Interviewer: The target is a RidA family protein from a SAR202 cluster bacterium.

Target sequence: MGSLLARHERQSRKTGLRCRPGGCGLRRKLGGKGDAAAQTRQALQNIGLVLVGAGADFSNVVEFTTYVVGRSSIQGNIDSRGDVYPHMYPDGDFPPSTLLVVAGLVSEDYLVEIKAMAALP

Starting nanobody, numbered sequentially: EVQLVESGGGLVQAGGSLRLFCAASGFTFSSYGMAWLRQAPGKRREWVALIFIDGTTHYADSVKDRFTISRDNAKNTVSLQMNSLKPEDTAIYFCARWELVAITLWGQGTQVTVSS

The two are predicted to dock like this:
């Protein structure tokens, strides 16, 4: 589970990115224990780092899938996305996004996991 | 005016060293992460090094152990010390501002040419 890049899509140049608040191996510090908003920001930051490493940015993301633990985490995720999305999408052209509520993630401390599918040039 | 201005590029022989500088103005420098990226002819712009506001650094594998990013918040500068340069390090090097989750400001770039 060290690598962010989990999937290679049949449509060429598409790459799945999966990041948690604990990082994708680029950042070890878990921010926001019990805080879905903080965990969302950190997961999106980790996706941003992987995109830059691939020569891409958020304009290359074609879809997001967000997993939150418990319905109590929904509002924190939504609030955090509202704070950071203008920096990711200054033109307001957001890709499709799906949010799912799950019973748990790989670590008991994780409230949020975000998968992004990107189309590389 | 909000801007980033790179300097320190030039011609150097393989195995040599250069130090790039980036001067920031028009924003609160200490509140942002900073990055260096590069673009070689005919290639995509690629990430080289990042430094976050807490001082944490990250490097692309191709430059790890040869390049060092640092920042001086008192002078509003970020620098890139490049050692053991190789011809494949030839590129235009860009300074960039990292805001929250993304790059939001780019410099004009400075040319680095490494001859064999």
């Amino acid at each position: 589970m060290g690598s962010l890049l989990a999937r290679h899509e049949r449509q060429s140049r598409k790459t799945g990115l999966r990041c948690r608040p604990g990082g994708c191996g680029l950042r070890r510090k878990l921010g926001g224990k019990g805080d879905a908003a903080a965990q969302t920001r950190q997961a999106l930051q980790n996706i941003g780092l992987v995109l830059v490493g691939a020569g891409a940015d958020f304009s290359n993301v074609v879809e997001f899938t967000t997993y939150v633990v418990g319905r109590s985490s929904i509002q924190g995720n939504i609030d955090s996305r509202g704070d950071v999305y203008p920096h990711m999408y200054p033109d307001g052209d957001f890709p499709p996004s799906t949010l799912l509520v799950v019973a748990g993630l790989v670590s008991e401390d994780y409230l949020v996991e975000i998968k992004a599918m990107a189309a590389l040039p | 005016e909000v801007q980033l201005v790179e300097s320190g590029g030039g011609l150097v022989q393989a195995g040599g060293s250069l130090r790039l500088f980036c001067a920031a103005s028009g924003f609160t420098f200490s509140s942002y992460g900073m990055a260096w990226l590069r673009q070689a002819p005919g290639k995509r712009r690629e990430w080289v090094a990042l430094i976050f506001i807490d001082g944490t650094t990250h490097y692309a594998d191709s430059v790890k152990d040869r390049f060092t990013i640092s920042r001086d918040n008192a002078k509003n500068t970020v620098s890139l010390q490049m050692n053991s340069l190789k011809p494949e390090d030839t590129a235009i090097y860009f300074c960039a501002r990292w805001e929250l989750v993304a790059i939001t400001l780019w410099g004009q770039g400075t040319q680095v040419t490494v001859s064999s």

Designer: Every structure and outcome here is computed, and none has been confirmed by experiment.

Interviewer: The first round puts threonine in place of the binder's Ala102 and leucine in place of Ile103, both in CDR3. Favourable or unfavourable for binding?

Designer: Favourable, as predicted, so this becomes the working design. The starting nanobody has no reliable placement, whereas now Thr102 rests on the target's Phe58 and Leu103 on its Val52. Covering those hydrophobic side chains may help, though the mutations share the credit.

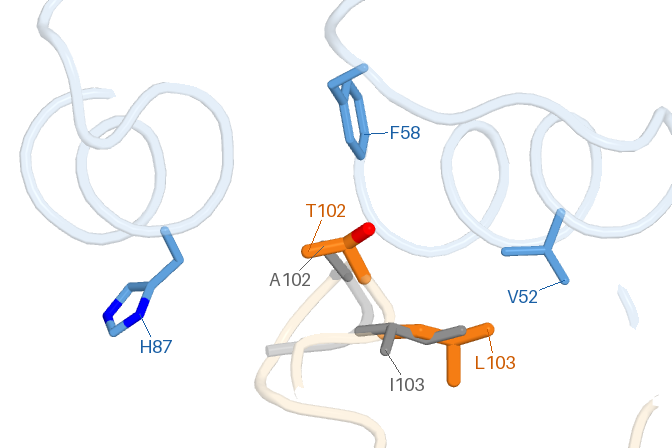
Thr102 and Leu103 with target Val52, Phe58 and His87; old side chains are gray, new ones orange and target residues blue. Dashes in these pictures mark polar contacts in a single prediction; the text counts only contacts that most of the models share.

Interviewer: Does asparagine in place of the binder's Phe52, in CDR2, with proline in place of Val101, in CDR3, compromise binding?

Designer: Yes, severely, by prediction. Phe52 lies against the target's Gln45 and Leu49, and Val101 sits among its Leu44, Gln45, Phe58, Val84 and Met88, a largely hydrophobic patch. The variant has no dependable pose, so I can't assign blame.

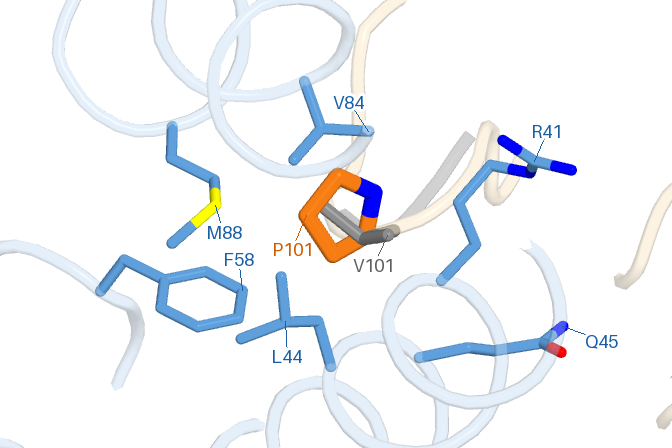
Proline at binder position 101, with target Leu44, Phe58, Val84 and Met88.

Interviewer: Do asparagine in place of Leu50, in CDR2, and alanine in place of Trp98, in CDR3, weaken binding?

Designer: Yes, they are expected to. The binder's Leu50 only grazes the target's Leu49, but Trp98 spreads over its Gln45, Gly48 and Leu49. A helical glycine leaves room for a broad ring, and losing that cover may be why the pose becomes uncertain.

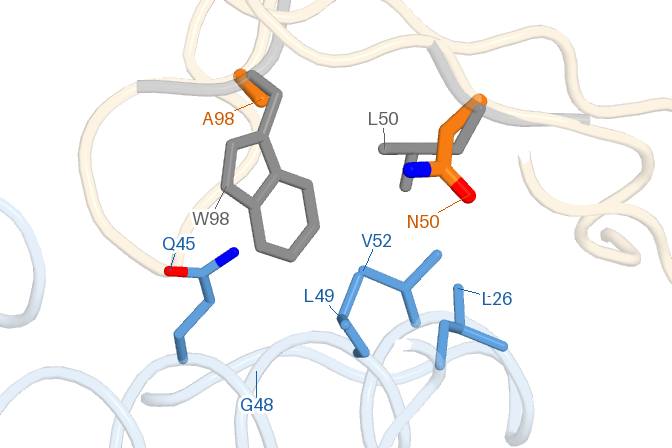
Ala98 and Asn50 overlaid on the earlier pose, with target Gln45, Gly48 and Leu49.

Interviewer: In CDR3, take arginine in place of Glu99, serine in place of Val101 and phenylalanine in place of Leu103. Better, worse or a tie?

Designer: Far worse in the prediction. No clear pose remains. The binder's Glu99 hydrogen-bonds to the target's His87, and arginine reverses its charge. Serine brings a hydroxyl to the hydrophobic patch, and phenylalanine adds bulk by the target's Val52. Any could contribute.

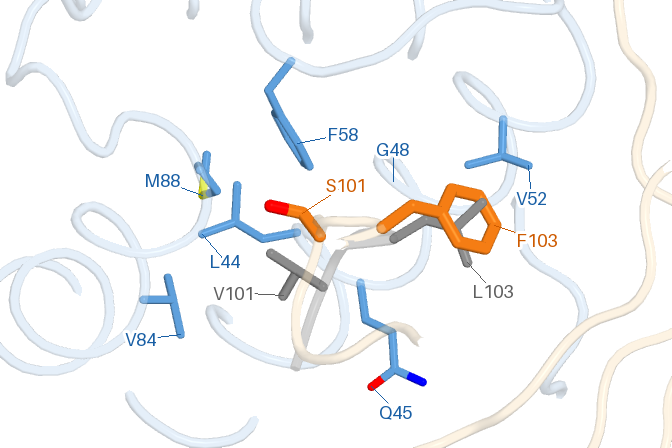
Ser101 and Phe103 overlaid on the earlier pose, with target Leu44, Val52 and Phe58.

Interviewer: How does isoleucine in place of Met34, in CDR1, with glutamine in place of His58, in CDR2, and tyrosine in place of Glu99 rank against the working design?

Designer: About level for predicted binding, so none is kept. Binder position 34 makes no consistent contact either way, and 58 trades a light touch on the target's Leu26 for one on Leu49. Tyr99 meets the target's His87 without the hydrogen bond, while the binder's Leu100 gains a backbone bond to target Gln45, perhaps compensating.

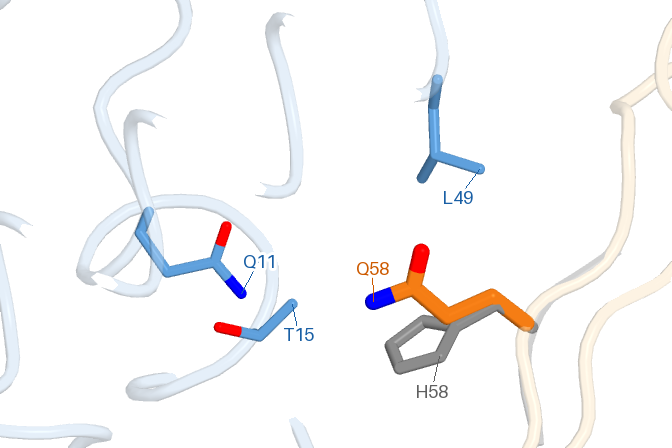
Glutamine at binder position 58, the old binder overlaid on the new pose, with target Gln11, Thr15 and Leu49.

Interviewer: Is glutamine in place of His58, with proline in place of Val101 and alanine in place of Leu103, favourable?

Designer: Yes, it is modelled as favourable, and all three carry forward. The pose shifts, and the binder's Gln58 and Trp98 now hydrogen-bond to the target's Gln45. Pro101 keeps valine's neighbours, and Leu100 reaches target Arg41. Ala103 lets go of target Val52, and Glu99 loses its bond to His87. The new bonds plausibly outweigh the losses, but no single mutation is isolated.

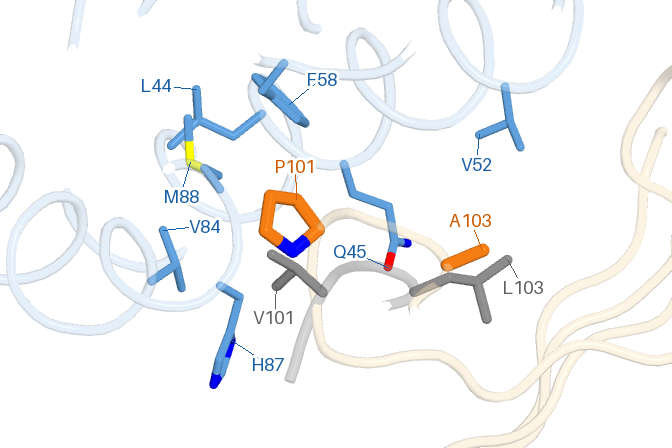
Pro101 and Ala103 with target Leu44, Val52, Phe58 and Met88.

Interviewer: Within CDR2, do serine in place of Leu50, methionine in place of Phe52 and arginine in place of Asp54 compromise binding?

Designer: Yes, the predicted loss is large. The binder's Phe52 leans on the target's Gln45, Leu50 brushes it, and Asp54 has no regular partner. Disturbing the surroundings of that glutamine might explain why no convincing pose survives.

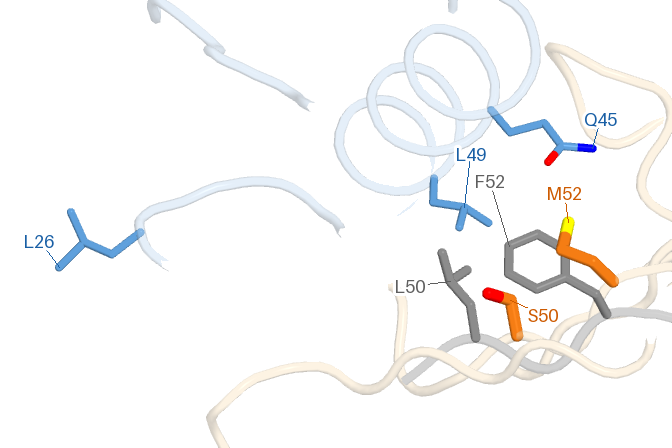
Met52 and Ser50 with target Leu26, Gln45 and Leu49.

Interviewer: Does leucine in place of Tyr59, in CDR2, with glycine in place of Pro101 weaken binding?

Designer: Yes, greatly, according to the prediction. The variant has no trustworthy placement. The binder's Tyr59 makes no lasting contact, so I suspect glycine, which removes the ring from the target's hydrophobic patch and loosens the loop.

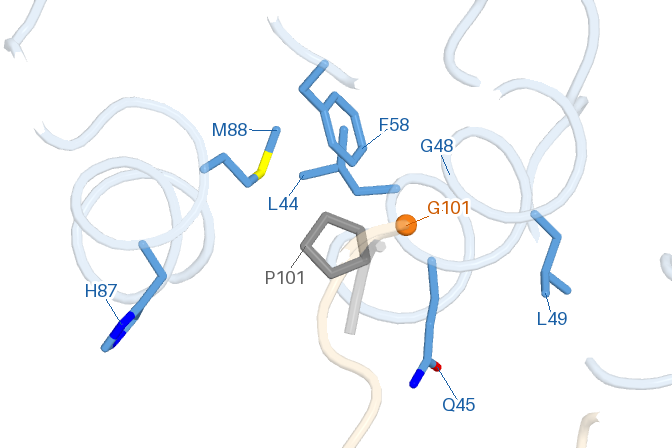
Glycine at binder position 101, with target Leu44, Phe58 and Met88.

Interviewer: Now serine in place of Thr56 and tyrosine in place of Gln58, both in CDR2. Better, worse or tied?

Designer: Much worse, as computed. The binder's Thr56 has no stable contact, but Gln58 hydrogen-bonds to the target's Gln45. A bulky ring may be unable to reproduce that amide's geometry, though the pose is too uncertain to tell.

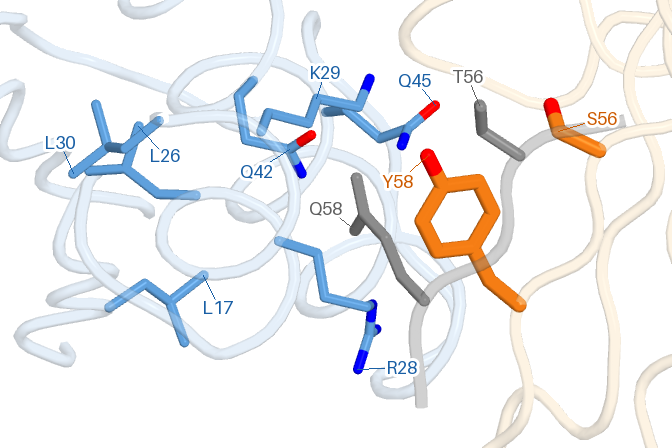
Tyr58 and Ser56 with target Leu26, Gln42 and Gln45.

Interviewer: Where does tyrosine in place of Phe52, with lysine in place of Leu100, in CDR3, rank?

Designer: Below the working design in predicted binding. The binder's Tyr52 gains a hydrogen bond to the target's Gln45, but Gln58 loses its own. Lys100 keeps the backbone bond to target His87, yet swaps leucine's contact with Val84 for Gln45. It also sets a positive charge against target Arg41, which is probably unhelpful.

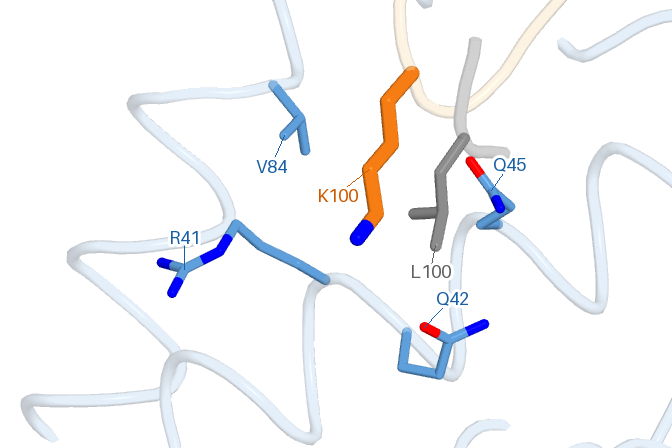
Lysine at binder position 100, with target Arg41, Gln45 and Val84.

Interviewer: Is arginine in place of Thr56, with leucine in place of Pro101, favourable or unfavourable?

Designer: Strongly unfavourable, by prediction. The pose is no longer dependable. Leucine is hydrophobic but may be too long for proline's spot by the target's Leu44, Phe58 and Met88. Arginine replaces a binder residue with no steady partner, but could also be responsible.

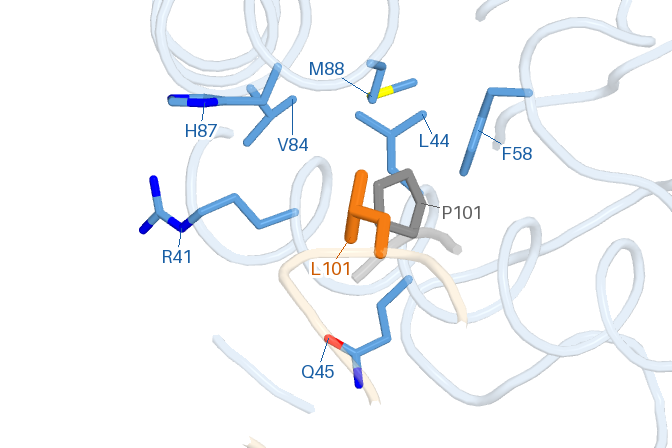
Leucine at binder position 101, with target Leu44, Phe58, Val84 and Met88.

Interviewer: Do lysine in place of Glu99 and valine in place of Pro101 compromise binding?

Designer: Yes, they are predicted to. Lys99 still lies on the target's His87, and Val101 keeps proline's neighbours except Val84. However, the binder's Trp98 loses its bond to target Gln45, and Leu100, though now resting on His87, loses its backbone bond there and its contact with Arg41. Proline may help shape the loop for those interactions.

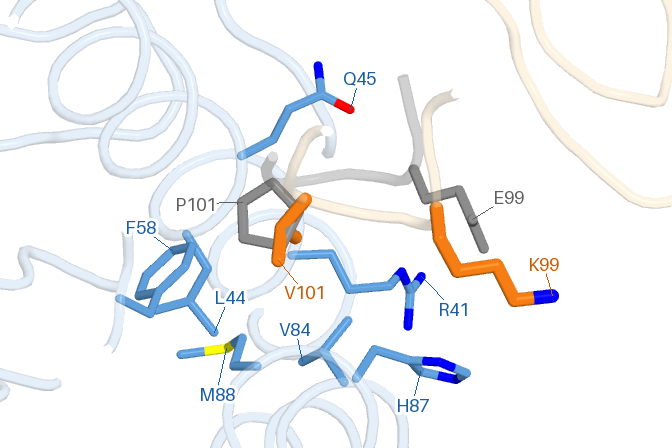
Val101 and Lys99 with target Arg41, Gln45, Val84 and His87.

Interviewer: Take glycine in place of Phe52, phenylalanine in place of Thr56 and phenylalanine in place of Leu100. Do they weaken binding?

Designer: Yes, modelled binding is weaker. The binder's Gly52 gives up the target's Gln45, while Phe56 reaches its Arg27, Arg28 and Lys29. Phe100 keeps target Arg41 and Val84 and adds Gln45, but lacks the backbone bond to His87. As the pose shifts, Glu99 leaves target His87 and Pro101 leaves Val84. The added surface apparently fails to compensate.

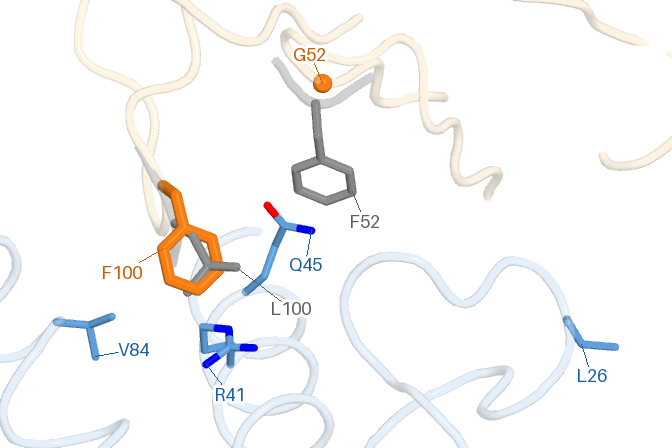
Phe100 and Gly52 with target Arg41, Gln45 and Val84.

Interviewer: Histidine in place of Phe52 and methionine in place of Thr57, in CDR2: better, worse or a tie?

Designer: A predicted tie, so the working design stays. The binder's His52 only skims the target's Gln45, and position 57 has no consistent contact before or after. Phenylalanine's closer packing seems dispensable.

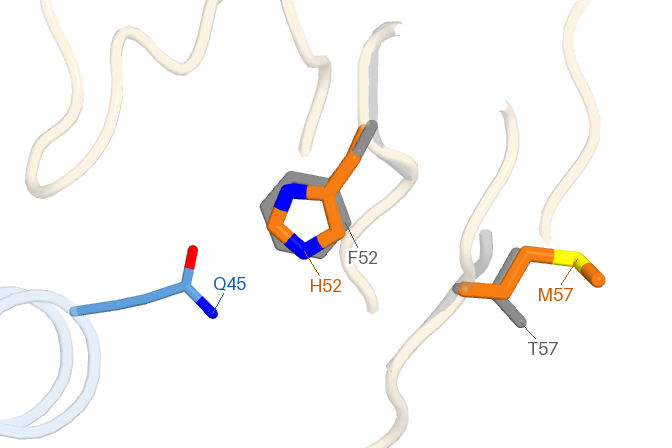
His52 and Met57, the old binder overlaid on the new pose, with target Gln45.

Interviewer: How should asparagine in place of Phe52, with leucine in place of Glu99, be ranked?

Designer: Far above the working design in predicted binding, and both are kept. The binder's Asn52 hydrogen-bonds to the target's Gln45, amide to amide, and Leu99 rests on His87 without a charge. Binder Leu50 settles on target Gln45, Gln58 gains a bond to Gln42, and framework Glu46 bonds backbone to backbone with target Gly53, although Pro101 loses Val84. Asn52 also appears in the second round's heavy loss, so its value probably depends on its companions.

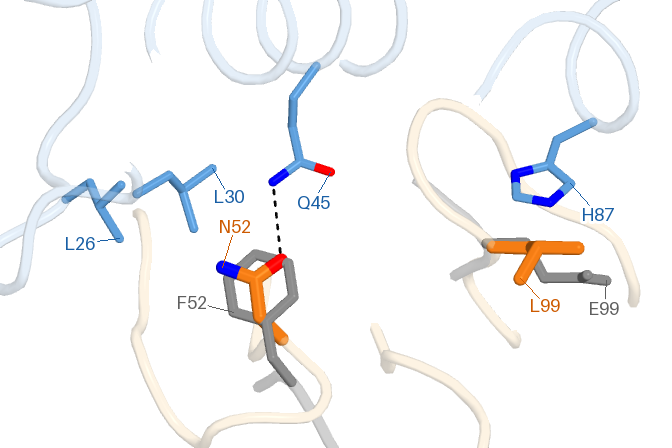
Asn52 and Leu99 with target Gln45 and His87.

Interviewer: Is valine in place of Met34, with tyrosine in place of Gln58, favourable?

Designer: It is computed to be unfavourable. Binder position 34 still has no steady contact. Gln58 hydrogen-bonds to the target's Gln42, Gln45 and Asn46 and touches its Cys24 and Leu26. Tyrosine rests on Gln42 and Gln45 but bonds only to Gln42, and the bonds from the binder's Glu46 and Trp98 disappear too. Glutamine seems better suited to this polar cluster.

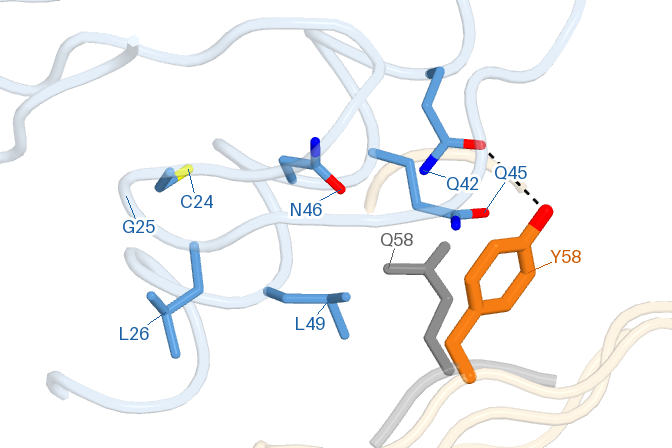
Tyrosine at binder position 58, with target Gln42, Gln45 and Asn46.

Interviewer: Which design comes out best overall?

Designer: The one carrying Asn52, Gln58, Leu99, Pro101, Thr102 and Ala103. It has a confident modelled interface and is predicted to bind far better than the start.

Final sequence: EVQLVESGGGLVQAGGSLRLFCAASGFTFSSYGMAWLRQAPGKRREWVALINIDGTTQYADSVKDRFTISRDNAKNTVSLQMNSLKPEDTAIYFCARWLLPTATLWGQGTQVTVSS

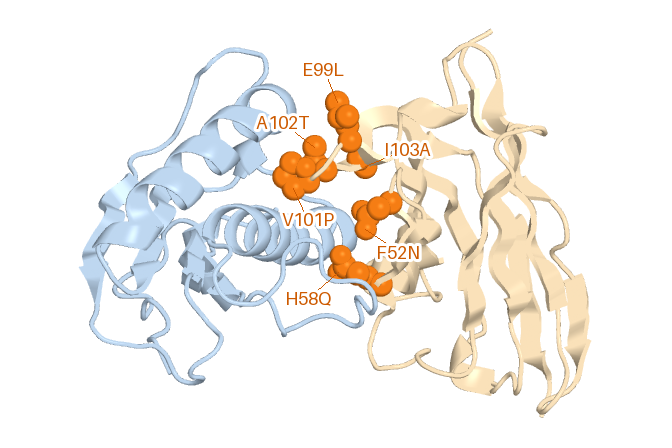
The whole final complex, target pale blue and binder pale orange, with side chains that differ from the start as orange spheres.

Interviewer: What does this target want from a binder?

Designer: The predictions favour hydrogen-bonding side chains around the target's Gln45: asparagine at binder position 52, glutamine at 58, which also reaches target Gln42 and Asn46, and tryptophan at 98, which also covers target Gly48, Leu49 and Val52.

Beside that, they favour hydrophobic packing. Compact proline at 101 fits against the target's Leu44, Phe58 and Met88, with Thr102 also on Phe58. Leu99 lies on target His87, and Leu100 on Val84, its backbone bonded to His87. The binder's Leu50 and Trp47 cover target Leu49, its Leu37, Ala103 and Trp106 surround target Val52, and its Arg45 and Glu46 bond to the target's backbone at Val52 and Gly53.

They disfavour glycine, serine or leucine at binder position 101, tyrosine at 58, positive charges at 99 or 100, and stripping away Leu50 or Trp98. Each of those comes with other mutations, so these cautions are inferences.